The binder covered a patch of a C1q domain-containing protein from Polyneoptera where loops met the edges of strands and a stretch of helix. Hydrophobic side chains lay exposed there among charged and polar groups.

Target sequence: MLMFLCRMRAPLLLTVLSLCAAAVPDPPKGVVGARKYATNLHDCNGAVAFSSAGAIAPTKQDNGKLGYRKSLIDKGIGWSRESGDFTCFCPGLYQFAFAGNGKTAATRFVLKKKASNKDEWTRVVSTGGGGGANVVLLNMEVGDQAAIWLEDGDLGPESETAPASTFSGVRIAKKQ

Starting minibinder sequence: GSDLEKLVDEVEPYLTEEQRKELRKEIGPYIEKSDKPISEEDREDFKKILKASKDPDKAFEFVLNALLEKA

A model of the two together, with the target as the first chain:
Amino acid sequence: MLMFLCRMRAPLLLTVLSLCAAAVPDPPKGVVGARKYATNLHDCNGAVAFSSAGAIAPTKQDNGKLGYRKSLIDKGIGWSRESGDFTCFCPGLYQFAFAGNGKTAATRFVLKKKASNKDEWTRVVSTGGGGGANVVLLNMEVGDQAAIWLEDGDLGPESETAPASTFSGVRIAKKQ
Amino acid sequence: GSDLEKLVDEVEPYLTEEQRKELRKEIGPYIEKSDKPISEEDREDFKKILKASKDPDKAFEFVLNALLEKA
Repeated sequence: MLMFLCRMRAPLLLTVLSLCAAAVPDPPKGVVGARKYATNLHDCNGAVAFSSAGAIAPTKQDNGKLGYRKSLIDKGIGWSRESGDFTCFCPGLYQFAFAGNGKTAATRFVLKKKASNKDEWTRVVSTGGGGGANVVLLNMEVGDQAAIWLEDGDLGPESETAPASTFSGVRIAKKQ
Repeated sequence: GSDLEKLVDEVEPYLTEEQRKELRKEIGPYIEKSDKPISEEDREDFKKILKASKDPDKAFEFVLNALLEKA
């Protein structure tokens, strides 16, 4: 019964009660500003995690920042697949991982962070020449952003069914 | 309450007119009744989110939910 009720409302939101019974009803389609009923989908008590795959070659306007073709998971809030930004809503200690395959040995994939009070992106870690992978832990404050840049070289080929490039992040601990 | 009203006033400049109407509709009944404190740090955090997010509708929903929990 409870699981069925959660399933019926899962696309959007849940209930509390005994406190915790699940969430609000979804509004009908076509309602302006349709509001999700949230329990844990858009707050900082639940998981904050994303995994994305299939880097898209950046345009000139992107200045090397990578977007991704698909999300493998997207829990909580902050991830924008098309812009390739993670924006921190829920501060804490985050693990980020990324991988990329370059077309040439000059190719570098770089994780950058933009602090909420700054306009510039700061290099954090990079792959070696031709690509590779890296994993890093970062403290993220509210409004901080993280993204992957292609600083040199060109993106290697991507398979639709087995993409070679990824970007993922997960909050492993709340801010203290 | 005073802190809830301050937060509403501080976030409205970052919202669209449609989002402001929705905010007033949902929060308005609580502004005079709420006495829960909301720190200046929390108010700044909501503004940072609305300013930085690349998904304005989700950012608004997040802020509205948090305001309703504070109400």

At the start, the binder's Ile49 in helix 3 and Ala59 and Phe62 in helix 4 gathered around target Phe89. Helix 3 also lay against target Val142, and binder Glu26 in helix 2 formed a salt bridge with target Arg35. None of these binders was made or assayed, so every structure and outcome is a prediction.

## Mutant 1: Glu18Met, Lys48Gln, Lys54His

Together, Glu18Met, Lys48Gln and Lys54His gave a far poorer predicted binder than the start. Binder Lys48 had rested on target Ser116 and Val142, and Lys54, in the loop after helix 3, on target Ser83 and Asp85. Binder Glu18 had no lasting partner. The mutant could not be placed reliably, so its contacts offered no explanation.

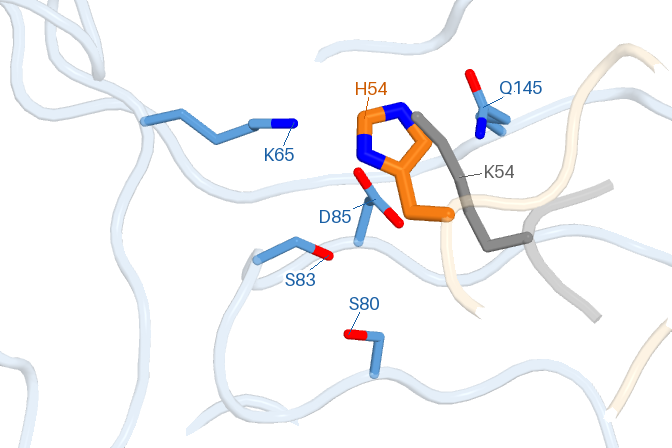
Lys54His is shown with the old side chain in gray, the new one in orange and target residues, including Lys65, Ser83 and Asp85, in blue. Each close-up shows one of several predicted models, with close polar atoms joined by dashes; some don't hold up in repeat predictions, and the text doesn't count them.

## Mutant 2: Glu61Asp

With Glu61Asp, in helix 4, predicted binding was essentially unchanged. The glutamate had grazed target Ala34, whereas the shorter aspartate met target His42 as the binder moved, and binder Glu22 gained a salt bridge to target Arg35. These contacts brought no clear advantage, and the start remained the running best.

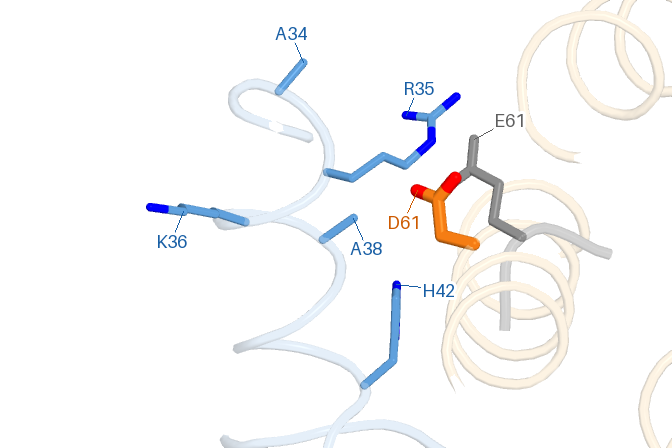
Glu61Asp is shown with target Ala34, Arg35 and His42.

## Mutant 3: Ile49Leu, Lys54Ser, Ala66Ser

The mutant carrying Ile49Leu, Lys54Ser and Ala66Ser was a better predicted binder and became the running best. Binder Lys54 had sat near the like charge of target Lys65, while serine, in an adjusted pose, hydrogen-bonded to target Asp85. Binder Leu49 kept the contacts with target Phe89 and Val142, and position 66 stayed unengaged. Trading repulsion for a hydrogen bond plausibly helped, although no swap was isolated.

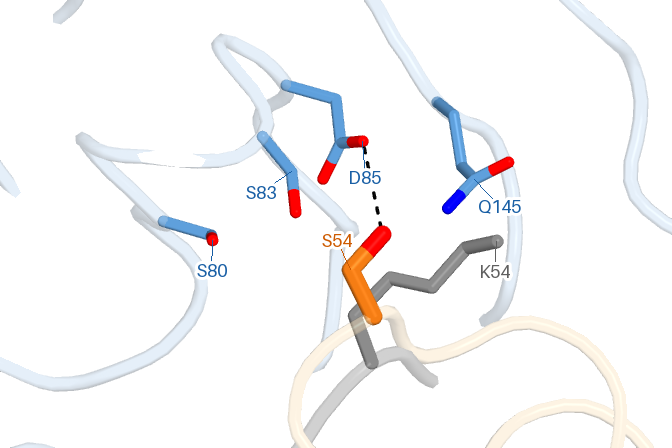
Lys54Ser appears beside target Ser80, Ser83, Asp85 and Gln145.

## Mutant 4: Leu49Ala, Ser66Val, Lys70Leu

Leu49Ala, Ser66Val and Lys70Leu made a much poorer predicted binder than mutant 3. No trustworthy pose emerged. Of the replaced residues, only Leu49 had consistently touched the target, so alanine may have been too small to cover target Phe89 and Val142. The helix 4 swaps could also have contributed.

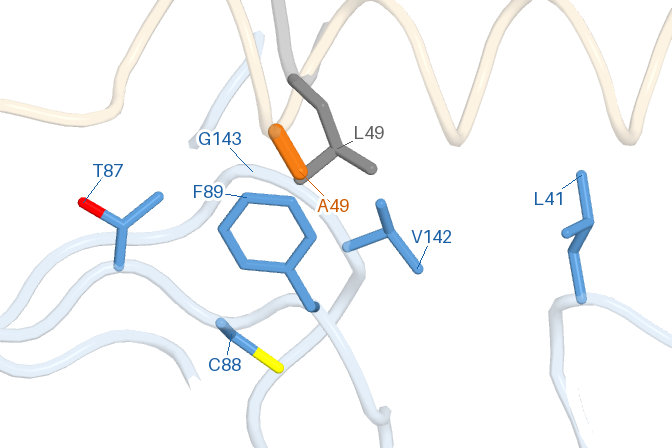
Leu49Ala is drawn among target Leu41, Phe89 and Val142.

## Mutant 5: Leu67Pro

A poorer predicted binder resulted from Leu67Pro alone. Neither residue held a contact with the target, yet the binder moved. Proline lacks the backbone hydrogen that a helix needs, so it may have disturbed the end of helix 4.

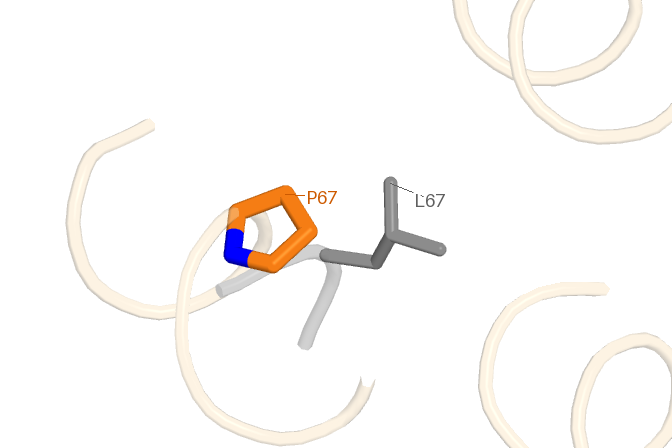
Leu67Pro is shown with the old binder laid onto the new pose and no target residue near enough to draw.

## Mutant 6: Asp45Asn, Glu61Asn, Lys70Met

Combining Asp45Asn, Glu61Asn and Lys70Met produced a better predicted binder than mutant 3, and all were carried forward. Binder Glu61 had been unengaged, but Asn61 hydrogen-bonded to the backbone of target Gly30 and Val31 and leaned on target Arg35. Binder Asn45 stayed against target Val142, and the previously free position 70 now brushed target Leu41.

As the binder resettled, its Asp57 reached target Gly30 and Val31, and its Lys58 reached target Ile77. An amide can both donate and accept hydrogen bonds, which may have suited the exposed backbone, but the gain belonged to the swaps as a group.

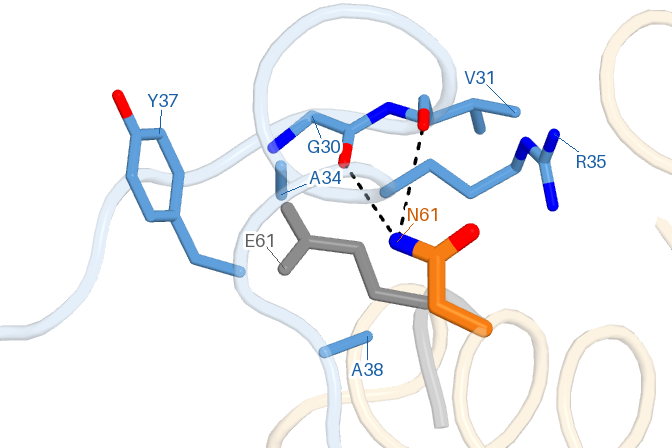
Glu61Asn appears with target Gly30, Val31 and Arg35.

## Mutant 7: Ile27Leu, Asn45Asp, Ser54Lys

Ile27Leu with the reversions Asn45Asp and Ser54Lys was a far poorer predicted binder than mutant 6. Lysine still touched target Asp85 but lacked serine's hydrogen bond. Binder position 45 stayed on target Val142, and position 27 remained off the interface. Helix 4 also lost contacts with target Val31 and Ile77. The result fitted a preference for serine at 54 without proving it.

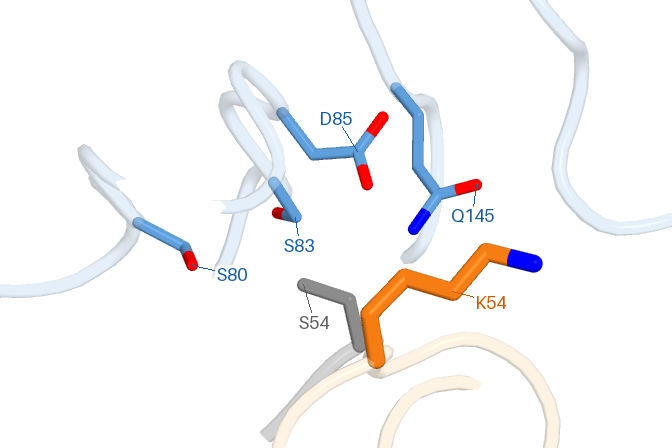
Ser54Lys is shown near target Ser83 and Asp85.

## Mutant 8: Ser66Tyr

On its own, Ser66Tyr yielded a much poorer predicted binder. In the running best, this helix 4 serine had come to hydrogen-bond with the backbone of target Leu41. Tyrosine found no lasting partner, and in the displaced binder Asn61 let go of target Val31 and Arg35. The ring was probably too bulky to put its hydroxyl where serine's had been.

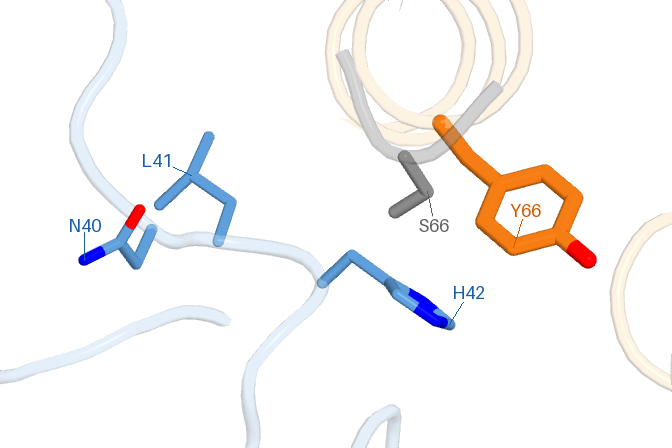
Ser66Tyr is drawn with target Asn40, Leu41 and His42.

## Mutant 9: Phe62Asp

Phe62Asp was a far poorer predicted binder than the running best. The helix 4 ring had nestled among target Thr39, Asn40, Leu41, Ile77 and Phe89, of which aspartate kept only Ile77. The binder slid, and its Leu49 left target Val142. A short, charged side chain seemed unable to fill this largely hydrophobic site.

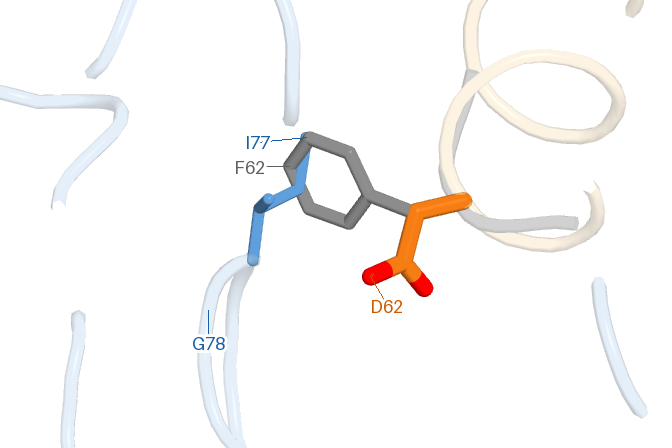
Phe62Asp is shown with target Ile77 and Gly78, the old binder laid onto the new pose.

## Mutant 10: Phe46Gly

The helix 3 swap Phe46Gly left a much poorer predicted binder. Phenylalanine had lain against target Leu41. Glycine lost that contact, and the binder adopted a different pose. Both the missing hydrophobic surface and glycine's tendency to loosen helices could have mattered.

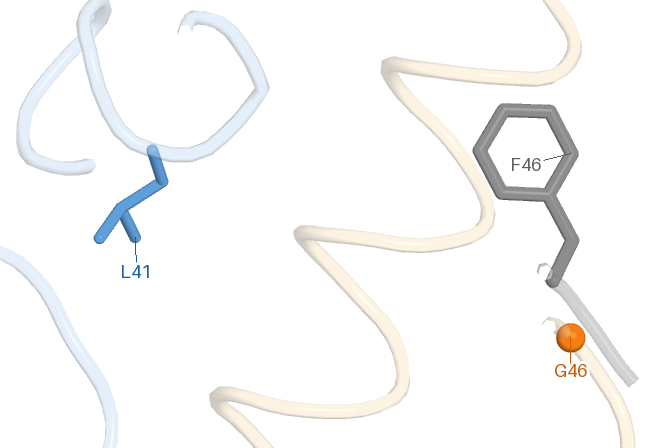
Phe46Gly appears beside target Leu41.

## Mutant 11: Ser53Asp, Asp57Ser, Asn65Glu

With Ser53Asp, Asp57Ser and Asn65Glu, the design became a far poorer predicted binder. Binder Asn65 had hydrogen-bonded to the backbone of target Arg35 and Ala38, whereas glutamate, which cannot donate such bonds, lay against target Leu41 in a new pose. Binder Ser57 lost aspartate's contacts with target Gly30 and Val31, and loop position 53 only skimmed the target either way. The lost backbone bonds were one possible cause.

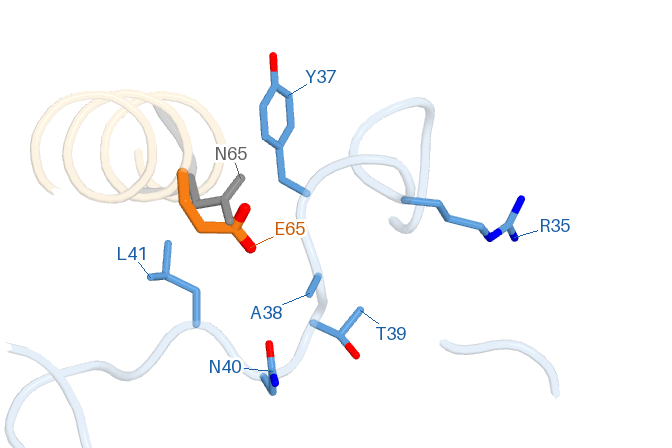
Asn65Glu is shown with target Arg35, Ala38 and Leu41.

## Mutant 12: Phe46Leu

Phe46Leu gave a better predicted binder than mutant 6 and became the running best. Leucine kept the contact with target Leu41 while the binder repositioned. Binder Asp42 now met target Leu41 and hydrogen-bonded to target His42, although other contacts went, including the salt bridge from binder Glu26 to target Arg35. Taken with the glycine result, this suggested that position 46 needed a hydrophobic side chain but fitted better without a ring.

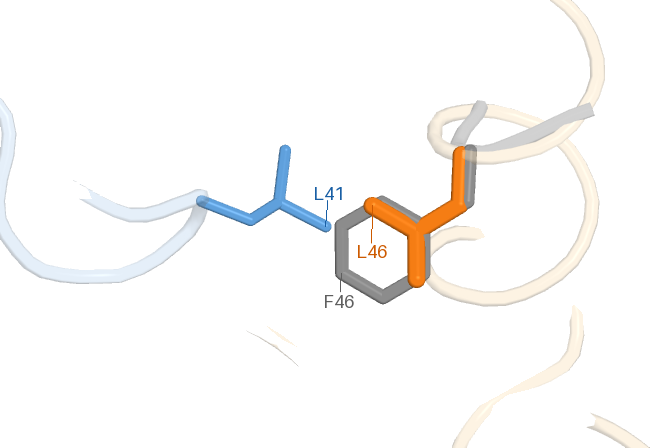
Phe46Leu is drawn beside target Leu41, with the old binder laid onto the new pose.

## Mutant 13: Phe62Arg

Compared with mutant 12, Phe62Arg was a far poorer predicted binder. Arginine retained much of the ring's packing, including on target Ile77 and Phe89, and added hydrogen bonds to target Thr39 and the backbone of target Asn40 and Leu41. However, it lost target Cys44, and binder Ser53 and Ala59 came away from target Phe89. The new bonds apparently could not repay the cost of placing a charge among hydrophobic groups.

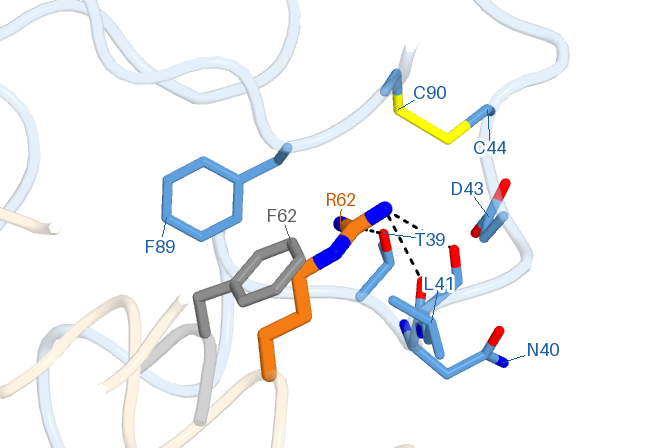
Phe62Arg appears among target Thr39, Asn40, Leu41 and Phe89.

## Mutant 14: Glu26Asp, Asn45Ser, Phe62His

A much poorer predicted binder came from Glu26Asp, Asn45Ser and Phe62His. Binder Glu26 had only grazed target Arg35, while binder Asn45 had rested on target Leu41 and Val142. The mutant's placement was too uncertain to assign new contacts. Putting a smaller, more polar ring in the hydrophobic site of binder Phe62 was a likely cause, though not an isolated one.

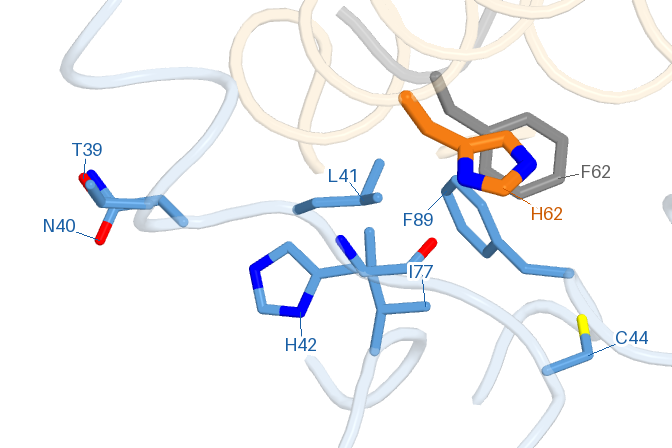
Phe62His is shown with target Leu41, Cys44, Ile77 and Phe89.

## Mutant 15: Pro13Lys, Glu26Arg, Glu69Ala

Pro13Lys, Glu26Arg and Glu69Ala together made a far poorer predicted binder. Binder Glu69, late in helix 4, had touched target Asn40 and hydrogen-bonded to target His42. Alanine did neither, and the new lysine and arginine found no stable partners. The binder moved, and although its Phe62 and Asn65 reached target His42, its Asp42 lost hold. Losing the carboxylate bonds to that histidine may have hurt, as may the added positive charge.

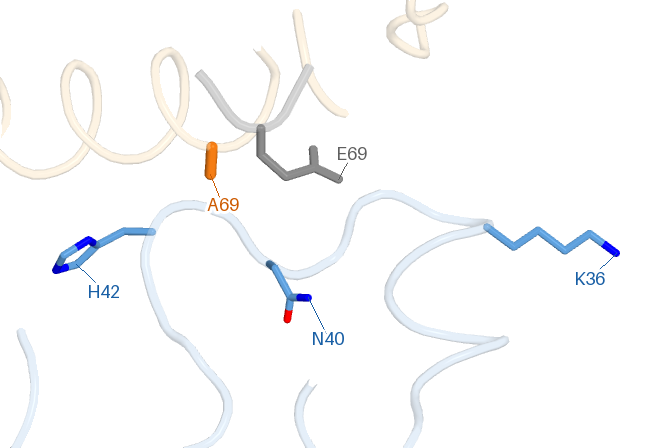
Glu69Ala is drawn with target Lys36, Asn40 and His42.

## Mutant 16: Leu46Tyr, Leu49Ile, Ser66Pro

The combination of Leu46Tyr, Leu49Ile and Ser66Pro was a much poorer predicted binder. Isoleucine still covered target Phe89 and Val142, but tyrosine lost the packing against target Leu41, and proline lost the hydrogen bond to its backbone. Binder Asp42 also left target Leu41 and His42 as helix 2 gained contacts elsewhere. Release of this target loop was a plausible cause, perhaps compounded by proline distorting helix 4.

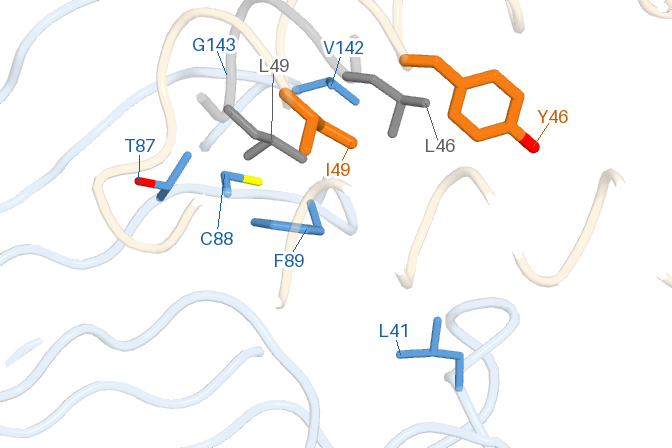
Leu49Ile and Leu46Tyr appear with target Leu41, Phe89 and Val142.

## Mutant 17: Lys25Phe

Lys25Phe, in helix 2, was about as good a predicted binder as the running best and was not kept. Lysine had made no lasting contact, while phenylalanine lay against target Pro25. This hydrophobic contact outside the main patch appeared to add little.

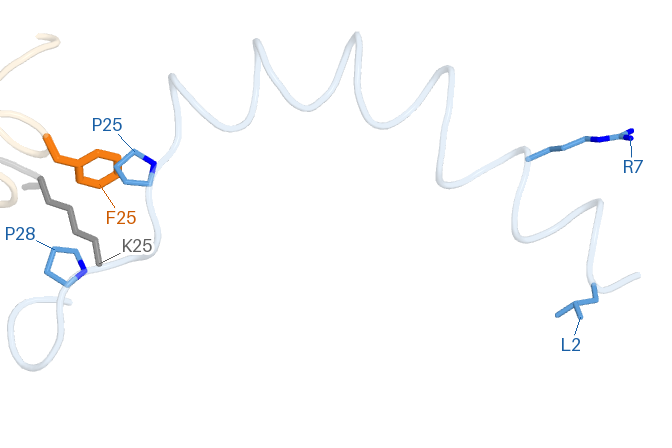
Lys25Phe is shown with target Leu2, Arg7, Pro25 and Pro28.

## The overall best

Mutant 12 was the best design, a far better predicted binder than the start, with a confidently modelled interface. It carried Asp45Asn, Phe46Leu, Ile49Leu, Lys54Ser, Glu61Asn, Ala66Ser and Lys70Met.

Final sequence: GSDLEKLVDEVEPYLTEEQRKELRKEIGPYIEKSDKPISEEDRENLKKLLKASSDPDKAFNFVLNSLLEMA

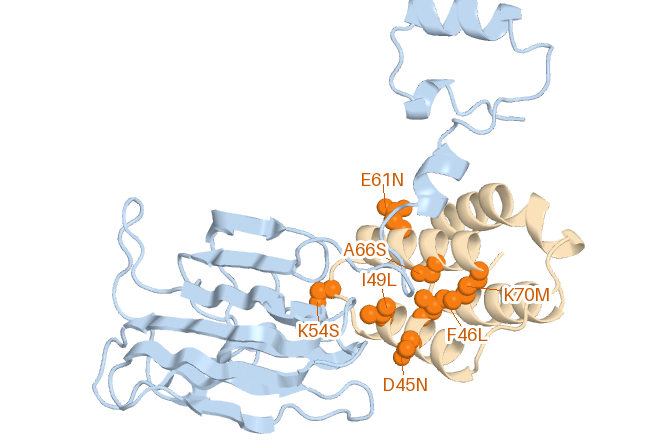
The final complex is shown with the target in pale blue, the binder in pale orange and side chains that differ from the start as orange spheres.

## What the predictions favored

The predictions favored a hydrophobic center on binder helices 3 and 4: phenylalanine at 62 against target Leu41, Cys44, Ile77 and Phe89, leucine at 46 against target Leu41, and a leucine-sized side chain at 49 over target Phe89 and Val142. Single swaps supported the choices at 46 and 62, as well as a small serine at 66 bonded to the backbone of target Leu41.

Around that center, the favored binder residues were polar: Ser54 facing target Ser83 and Asp85, Asn61 and Asn65 along the target stretch from Arg35 to Thr39, and Asp42 and Glu69 at target His42. These preferences were less certain because they rested on combined swaps or on contacts alone.

The predictions argued against charge at binder position 62, even with extra hydrogen bonds, and against glycine or a ring at 46, bulk at 66, proline in helix 4 and, more tentatively, lysine at 54.